The starting design is a 94-residue minibinder that lays two helices against a largely helical surface of its target, a DUF4254 domain-containing protein from Nocardia. All structures and outcomes described here are computed, and none has been tested experimentally.

Target sequence: MEQCVSHYPATRSGSLPDCYAVLAAFRADDSDRQVVHYVLRCARVLARLHRIRLVRAESDRVDERRTELVDAVDHWIRTHVPAPPRACAPDIRPGVAVDQLAAAYVHAESVLNAEHTRDELHHAWSRVGYLAAQWSDLVTAVVQGQPAPPRTV

Starting design: MKLREFIEALKSVGKVDRVVEDDGFRLEVRRDGVVLVRYIEEGGEEREEIYEISEEKAREMLEFARRIVNPESSEALYQALYFFMAVQRRRRRR

A model of the two together, with the target as the first chain:
């Protein structure tokens, strides 16, 4: 397990991909050379698991695999992303944030590919946007931490 | 309005002031950004939904259009608008 966590280099803008790279990973097939970062590889699999869940809701095996990937993302970040000077736990675990975004993206994809109302499209893609912004906020918090307070730390 | 036309309007920010109308939308291109007005009928009443798109936001929408949606899809403009409305709403923190 731990021997594999160091195979993917960190990105230039920090140790975590931005929300657009994550969203693009949900669309990627196995040959996509842009999906290199470990978090992106986990994201790709999470999207595939959510697509399976659309067909076979409440699959224990699928949900167990999702949990493993969520935990793997969290573990990778703890071991490979240096803690910032004023670290604090984000409001949501990084693996959970990626999983939520994957679920929302896959749902929005399914709405787009079926007969839908404009309101259904609006709701689905608004949720993807909200969760993408949540990921961006989380990356900032994890990589950069909180701003220094003037007299308290 | 097709996503391609919307993208061309975004690229005009800071260069030309103009108004473009198409299928329930009105775009006002200005030096500092774009104002997009969407006309909505709900419960027999018509109202306007207004989106302010800064030059910086326009650049993010171009990246979204290139990577996340099919730019030839008739739905791509709505996908981009709804996505960035939610991003903007979260950033403003009402």
């Amino acid at each position: 397990m731990e021997q594999c966590v160091s195979h993917y280099p960190a990105t230039r803008s920090g140790s975590l991909p931005d929300c657009y790279a994550v969203l693009a990973a949900f669309r990627a097939d196995d040959s996509d050379r842009q999906v290199v970062h470990y978090v992106l590889r986990c994201a790709r699999v999470l999207a595939r698991l959510h697509r399976i869940r659309l067909v076979r809701a409440e699959s224990d095996r699928v949900d167990e695999r999702r949990t493993e990937l969520v935990d793997a993302v969290d573990h990778w970040i703890r071991t490979h992303v240096p803690a910032p000077p004023r670290a604090c736990a984000p409001d949501i675990r990084p693996g959970v944030a990626v999983d939520q975004l994957a679920a929302a993206y896959v749902h929005a994809e399914s709405v787009l590919n079926a007969e839908h109302t404009r309101d259904e499209l609006h709701h689905a893609w608004s949720r993807v946007g909200y969760l993408a912004a949540q990921w961006s906020d989380l990356v900032t918090a994890v990589v950069q931490g909180q701003p220094a307070p003037p007299r308290t730390v | 309005m097709k996503l391609r036309e919307f993208i061309e309007a975004l690229k005009s920010v800071g260069k030309v002031d103009r108004v473009v109308e198409d299928d329930g939308f009105r775009l006002e291109v200005r030096r500092d950004g774009v104002v997009l007005v969407r006309y909505i009928e709900e419960g027999g009443e018509e109202r306007e939904e207004i989106y302010e798109i800064s030059e910086e936001k326009a650049r993010e929408m171009l990246e979204f259009a290139r990577r996340i949606v099919n730019p030839e899809s008739s739905e791509a403009l709505y996908q981009a608008l709804y996505f960035f409305m939610a991003v903007q709403r979260r950033r403003r923190r009402r």

Binder helix 2 sits by target Y20, L23, A24, R27 and W125, while helix 3 follows the target surface from R118 to D137. Between them, binder loop residue E75 reaches target H116. Each candidate is built from and compared with the template, the best design up to that point.

The first candidate is E75L+Y78A+R90H. Binder E75 hydrogen-bonds to target H116, Y78 rests on target R118, and R90 hydrogen-bonds to target Y130 and forms a salt bridge with D137. The combination is computed to be strongly unfavorable. No reliable pose emerges, possibly because polar anchors at both ends of helix 3 change together.

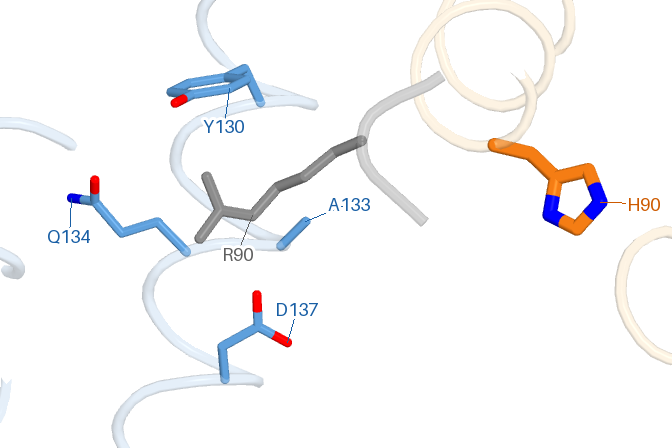
R90H, laid onto the template's pose near target Y130, A133, Q134 and D137, with the old side chain gray, the new one orange and target residues blue. Each close-up shows one of several predicted models, with close polar atoms joined by dashes; the text follows the consensus of the predictions, so the two can differ.

R67N+Y78H+F83D alters R67, which touches target Y20 and R27; Y78, beside target R118; and F83, nestled among target Y20, L23, V128, G129 and A132. It is predicted to impair binding severely, leaving the pose uncertain. Burying aspartate in a hydrophobic pocket is a plausible cause, though not an isolated one.

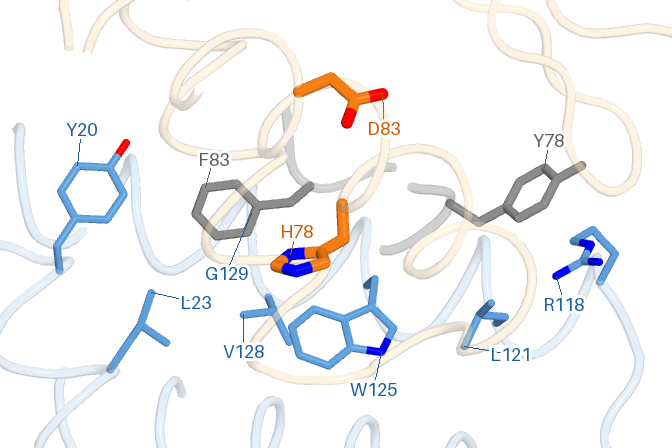
F83D and Y78H, laid onto the template's pose near target Y20, L23, R118 and V128.

I68Y replaces an isoleucine that lies against target L23 and A24 and makes a backbone hydrogen bond with R27. This mutation alone is computed to be highly unfavorable. The binder has no dependable placement, suggesting that the patch cannot accommodate a large ring with a polar tip.

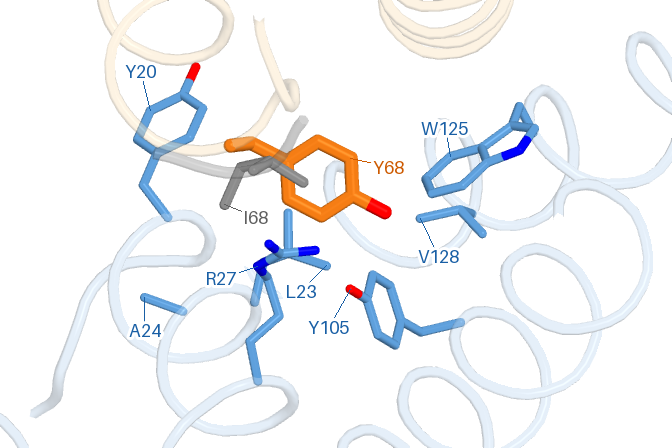
I68Y with target Y20, L23, A24 and R27.

Y78L+Q79P+F83A changes the residues facing target R118, target L112 and W125, and the pocket around target V128, respectively. Binding is predicted to be greatly impaired, and the pose is unresolved. Proline may distort helix 3, while alanine would leave the pocket mostly empty.

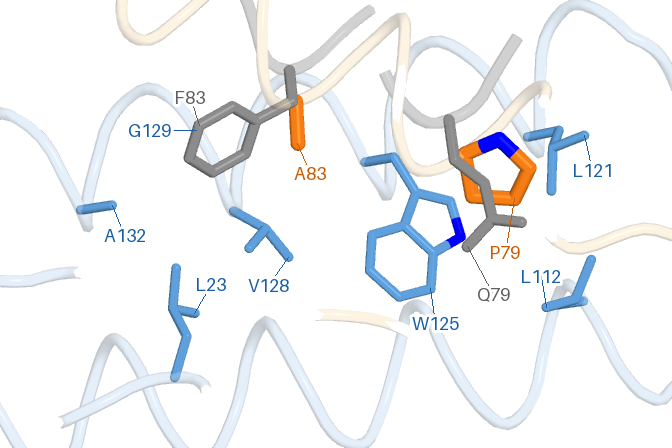
F83A and Q79P with target L23, L112, W125 and V128.

In Y78Q+A86I+R90I, the original residues contact target R118, target S126 and G129, and the target patch from Y130 to D137. The set is computed to be very unfavorable, with no trustworthy complex. Isoleucine cannot form the salt bridge at position 90 and may crowd position 86.

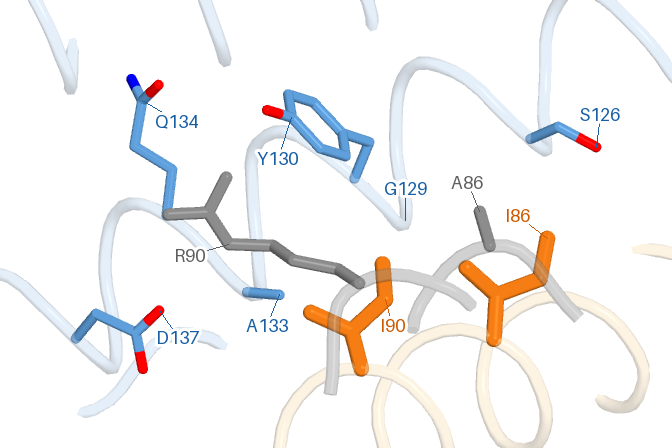
R90I and A86I with target S126, G129, Y130 and D137.

A86L changes only the alanine facing target S126 and G129. It is predicted to impair binding sharply, and no pose is well defined. Because glycine lets helices approach closely, the space opposite target G129 is probably too tight for leucine.

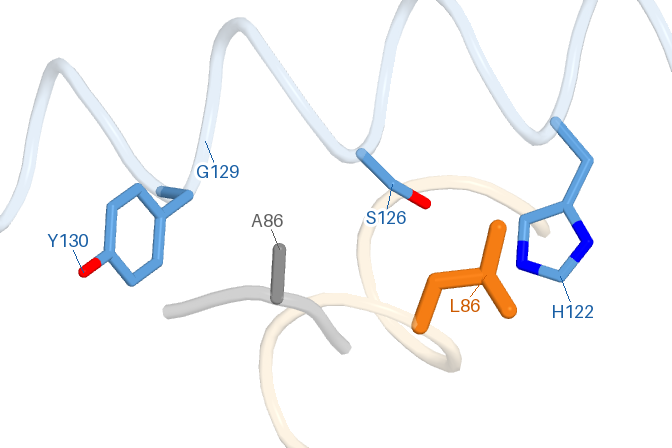
A86L, laid onto the template's pose near target S126, G129 and Y130.

F83Y+F84V+R90N modifies the phenylalanine in the pocket by target V128, its neighbor touching target Y20, and the arginine paired with target D137. The result is computed to be strongly unfavorable. Without a reliable pose, a buried hydroxyl, reduced packing and a lost salt bridge all remain possible explanations.

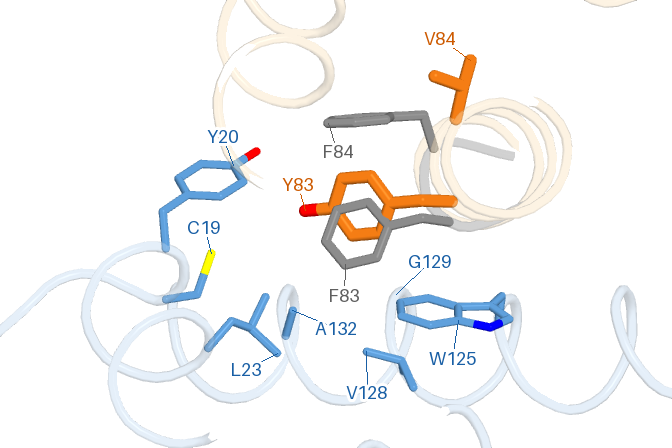
F83Y and F84V, laid onto the template's pose near target Y20, L23, V128 and A132.

E75R reverses the charge of the loop residue that touches target L112 and L121 and hydrogen-bonds to H116. It is predicted to impair binding greatly. The arginine bonds to the backbone of target A114 and H116 and keeps L121, but leaves L112. Binder F64, Y82 and F84 also lose target W125, R118 and Y20, respectively, so the longer side chain may unsettle the wider interface.

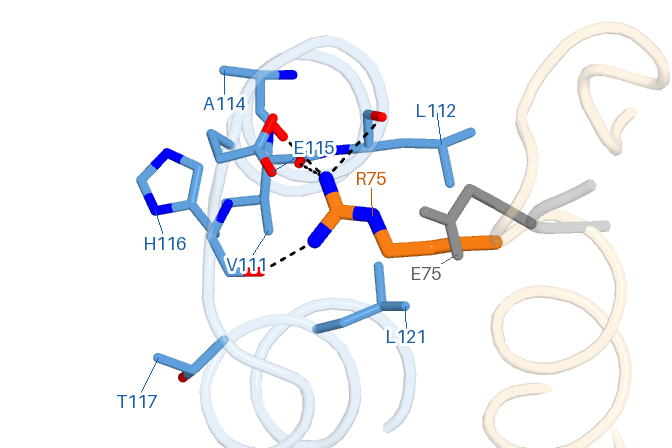
E75R with target L112, A114, H116 and L121.

A65I+A86G+R90Y combines a position lacking persistent target contact, the alanine opposite target G129, and the arginine paired with target D137. It is computed to be favorable and becomes the template. Y90 lies along target Y130, A133 and Q134 and hydrogen-bonds to D137, G86 only grazes the target, and I65 stays off it. Binder E63, F64 and R89 gain target Y20, L23 and Y130, respectively, while Q79 loses target L112 and Y82 loses W125. Glycine may let the tyrosine settle closer, but the contributions cannot be separated.

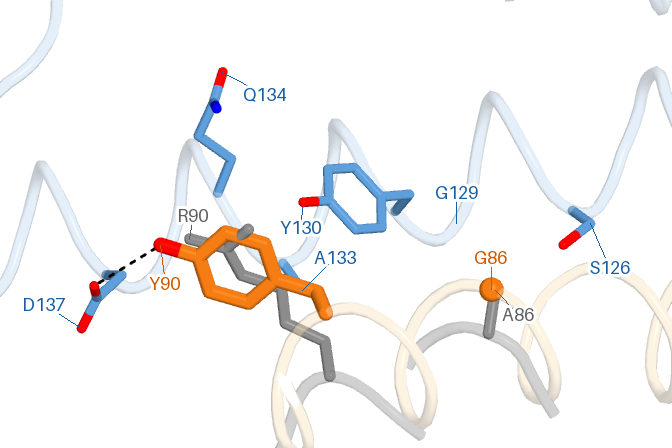
R90Y and A86G with target S126, G129, Y130, A133 and D137.

E63Q+F64L+Y82W acts on E63, against target Y20; F64, spanning target Y20, L23 and W125; and Y82, against target R118, L121 and H122. It is predicted to impair binding. Q63 leaves the target, L64 retains only Y20, and W82 trades R118 for W125. Binder R67, I68 and E75 lose contacts too, which may outweigh gains such as a salt bridge from binder R94 to target D137.

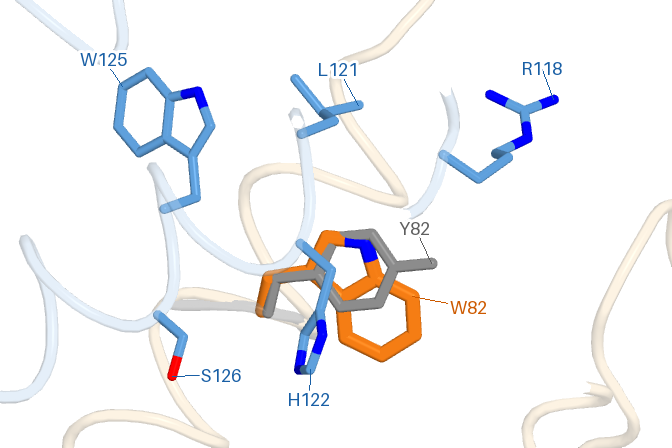
Y82W with target R118, L121, H122 and W125.

E41D+K57E+M61F involves strand 3 and helix 2 residues that make no lasting contact with the target. It is predicted to improve binding and is carried forward. The replacements also stay clear, although binder E60 now reaches target Y20. The contacts explain little, and the effect may arise within the binder's fold.

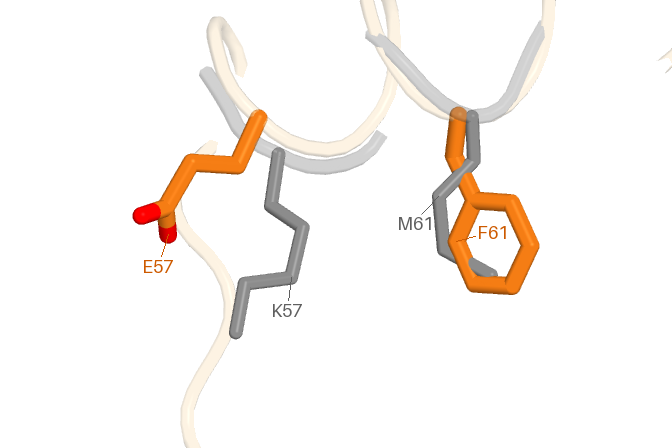
K57E and M61F, with no target residue close enough to show.

L81I exchanges a helix 3 leucine that does not engage the target. It is computed to be roughly neutral, and the template stands. Isoleucine likewise stays off the interface, as might be expected of so conservative a change.

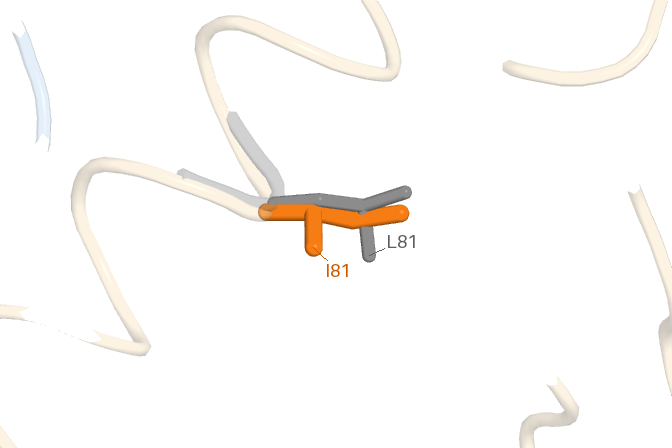
L81I, with no target residue near enough to draw.

Y90D replaces the tyrosine that covers target Y130, A133 and Q134 and bonds to D137. Binding is predicted to be severely impaired, with no credible pose. Aspartate offers little packing surface and would likely repel target D137.

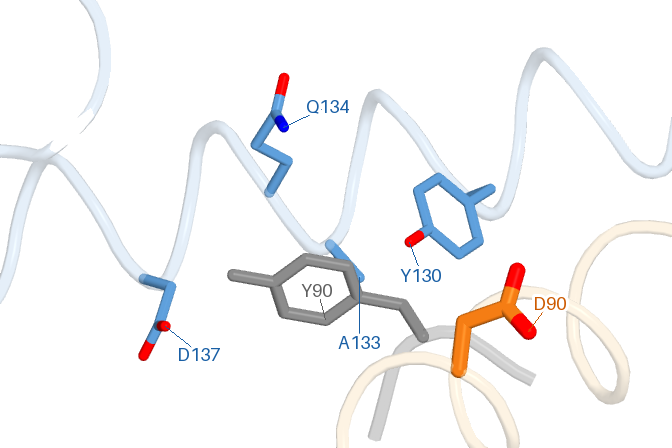
Y90D, laid onto the template's pose near target Y130, A133, Q134 and D137.

Y78L+V87N+Y90F changes the tyrosine beside target R118, the valine against target G129 and A133, and the tyrosine bonded to target D137. It is computed to be highly unfavorable, and placement is again uncertain. Phenylalanine lacks the bonding hydroxyl and asparagine puts a polar group on a nonpolar patch, but neither is tested alone.

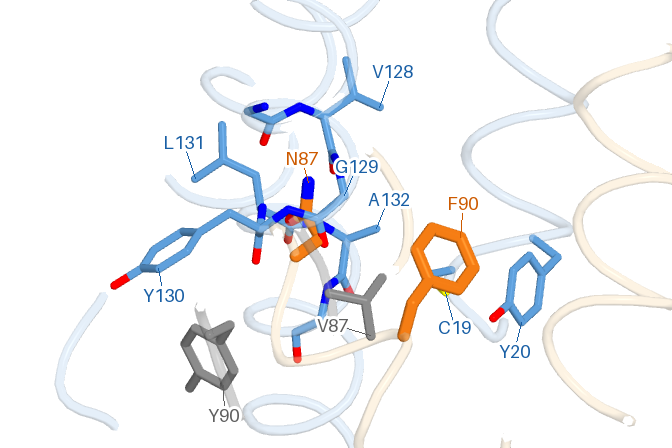
Y90F and V87N, laid onto the template's pose near target G129, Y130 and A133.

In E60K+R67E+Y82F, binder E60 and R67 start against target Y20, and Y82 against target R118, L121 and H122. The candidate is computed to be unfavorable. K60 keeps Y20, and F82 keeps its partners and adds target W125. E67 retains the backbone hydrogen bond with target R27 but loses Y20, and binder I68 loses target A24, so a looser helix 2 may contribute.

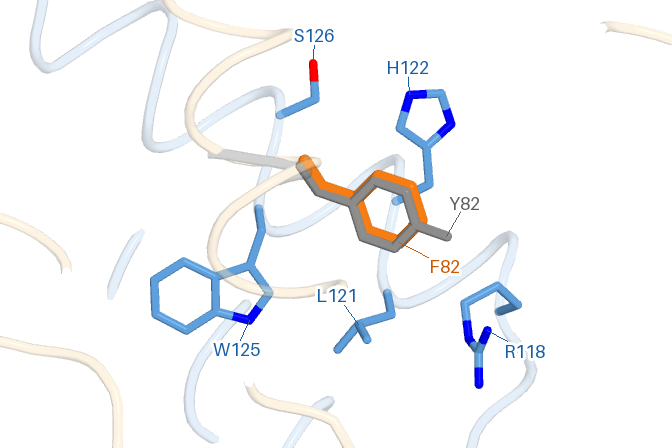
Y82F with target R118, L121, H122 and W125.

I53T alters a strand 4 residue away from the interface. It is predicted to improve binding and becomes the template. T53 does not engage the target, but binder D23 gains a backbone hydrogen bond with target R118, and binder Y39 meets target H122. Binder E42 approaches the like-charged target D119, and binder R89 leaves target Y130. A small shift of the sheet toward the target could account for the gain.

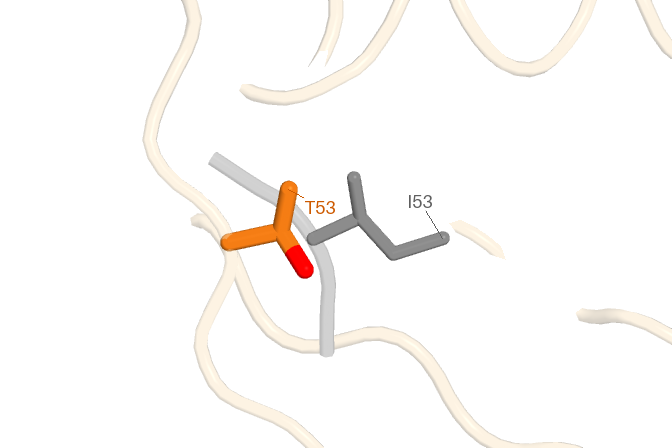
I53T, with no target residue within drawing range.

R67M+Q79Y+Y82T changes R67, by target Y20 and R27; Q79, on target W125; and Y82, which now spans target R118, L121, H122 and W125. It is predicted to impair binding greatly. Y79 adds target L112 and L121, but T82 holds only H122. M67 moves from Y20 to target L23 and A24, while binder I68 loses those contacts and its bond with R27. Losing the ring at 82 and displacing I68 are both plausible causes.

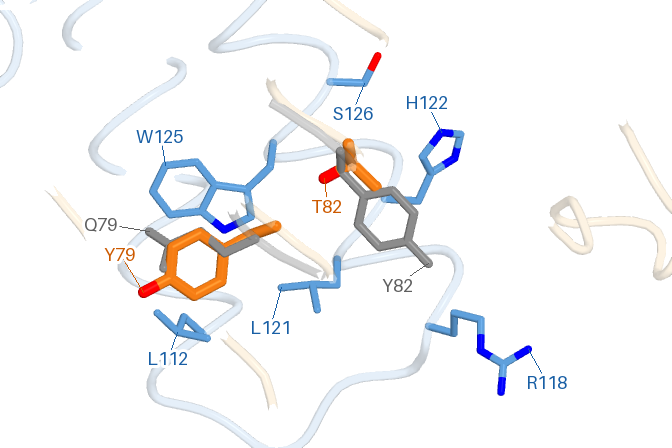
Y82T and Q79Y with target L112, R118, L121, H122 and W125.

E60D+F61L+Y82F changes residues that brush target Y20, along with the tyrosine spanning target R118 to W125. It is computed to be strongly unfavorable. D60 gains packing and a backbone hydrogen bond with Y20, L61 remains marginal, and F82 keeps the same partners. Binder R67 gains a hydrogen bond to target Q34, while R89 loses one to target H122. These modest changes do not explain the size of the effect.

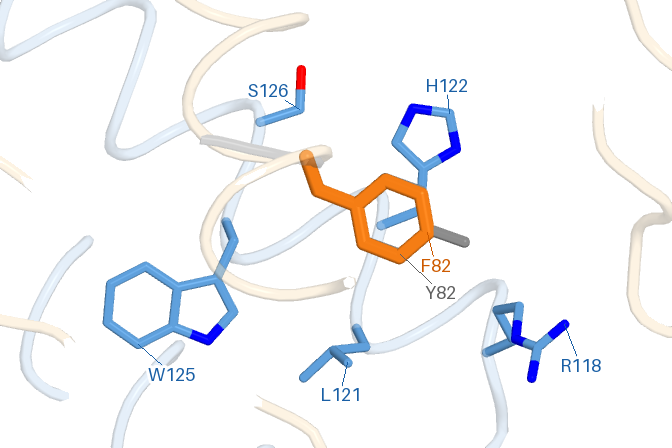
Y82F with target R118, L121, H122, W125 and S126.

The best design overall is E41D+I53T+K57E+M61F+A65I+A86G+R90Y. It has a confidently modelled interface and is predicted to improve binding greatly over the start.

Final design: MKLREFIEALKSVGKVDRVVEDDGFRLEVRRDGVVLVRYIDEGGEEREEIYETSEEEAREFLEFIRRIVNPESSEALYQALYFFMGVQRYRRRR

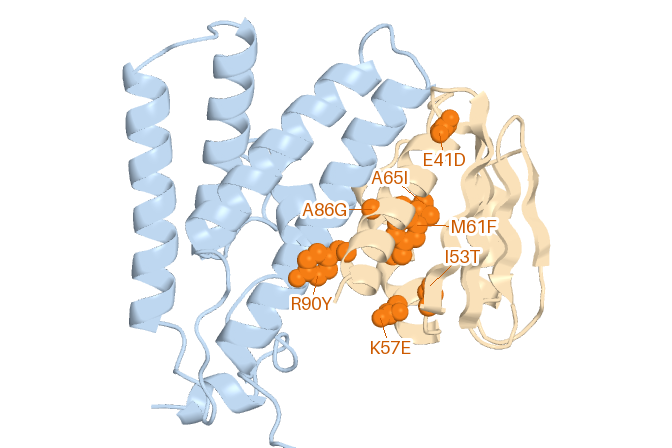
The final complex, with the target pale blue, the binder pale orange and side chains that differ from the start as orange spheres.

The predictions favor a binder with a compact aliphatic residue at 68 against target L23 and A24, glutamate at 75 by target H116, and glycine or alanine at 86 opposite target G129. At 90 they favor a large side chain able to bond with target D137, tyrosine in the best design. They also support keeping F64 and F83 on the hydrophobic surface around target L23, R67 by target Y20, Y78 and Y82 near target R118, and V87 by target A133, although these were changed only in combinations. They disfavor tyrosine at 68, arginine at 75, bulk at 86 and negative charge at 90. Positions off the interface also matter, with threonine preferred to isoleucine at 53.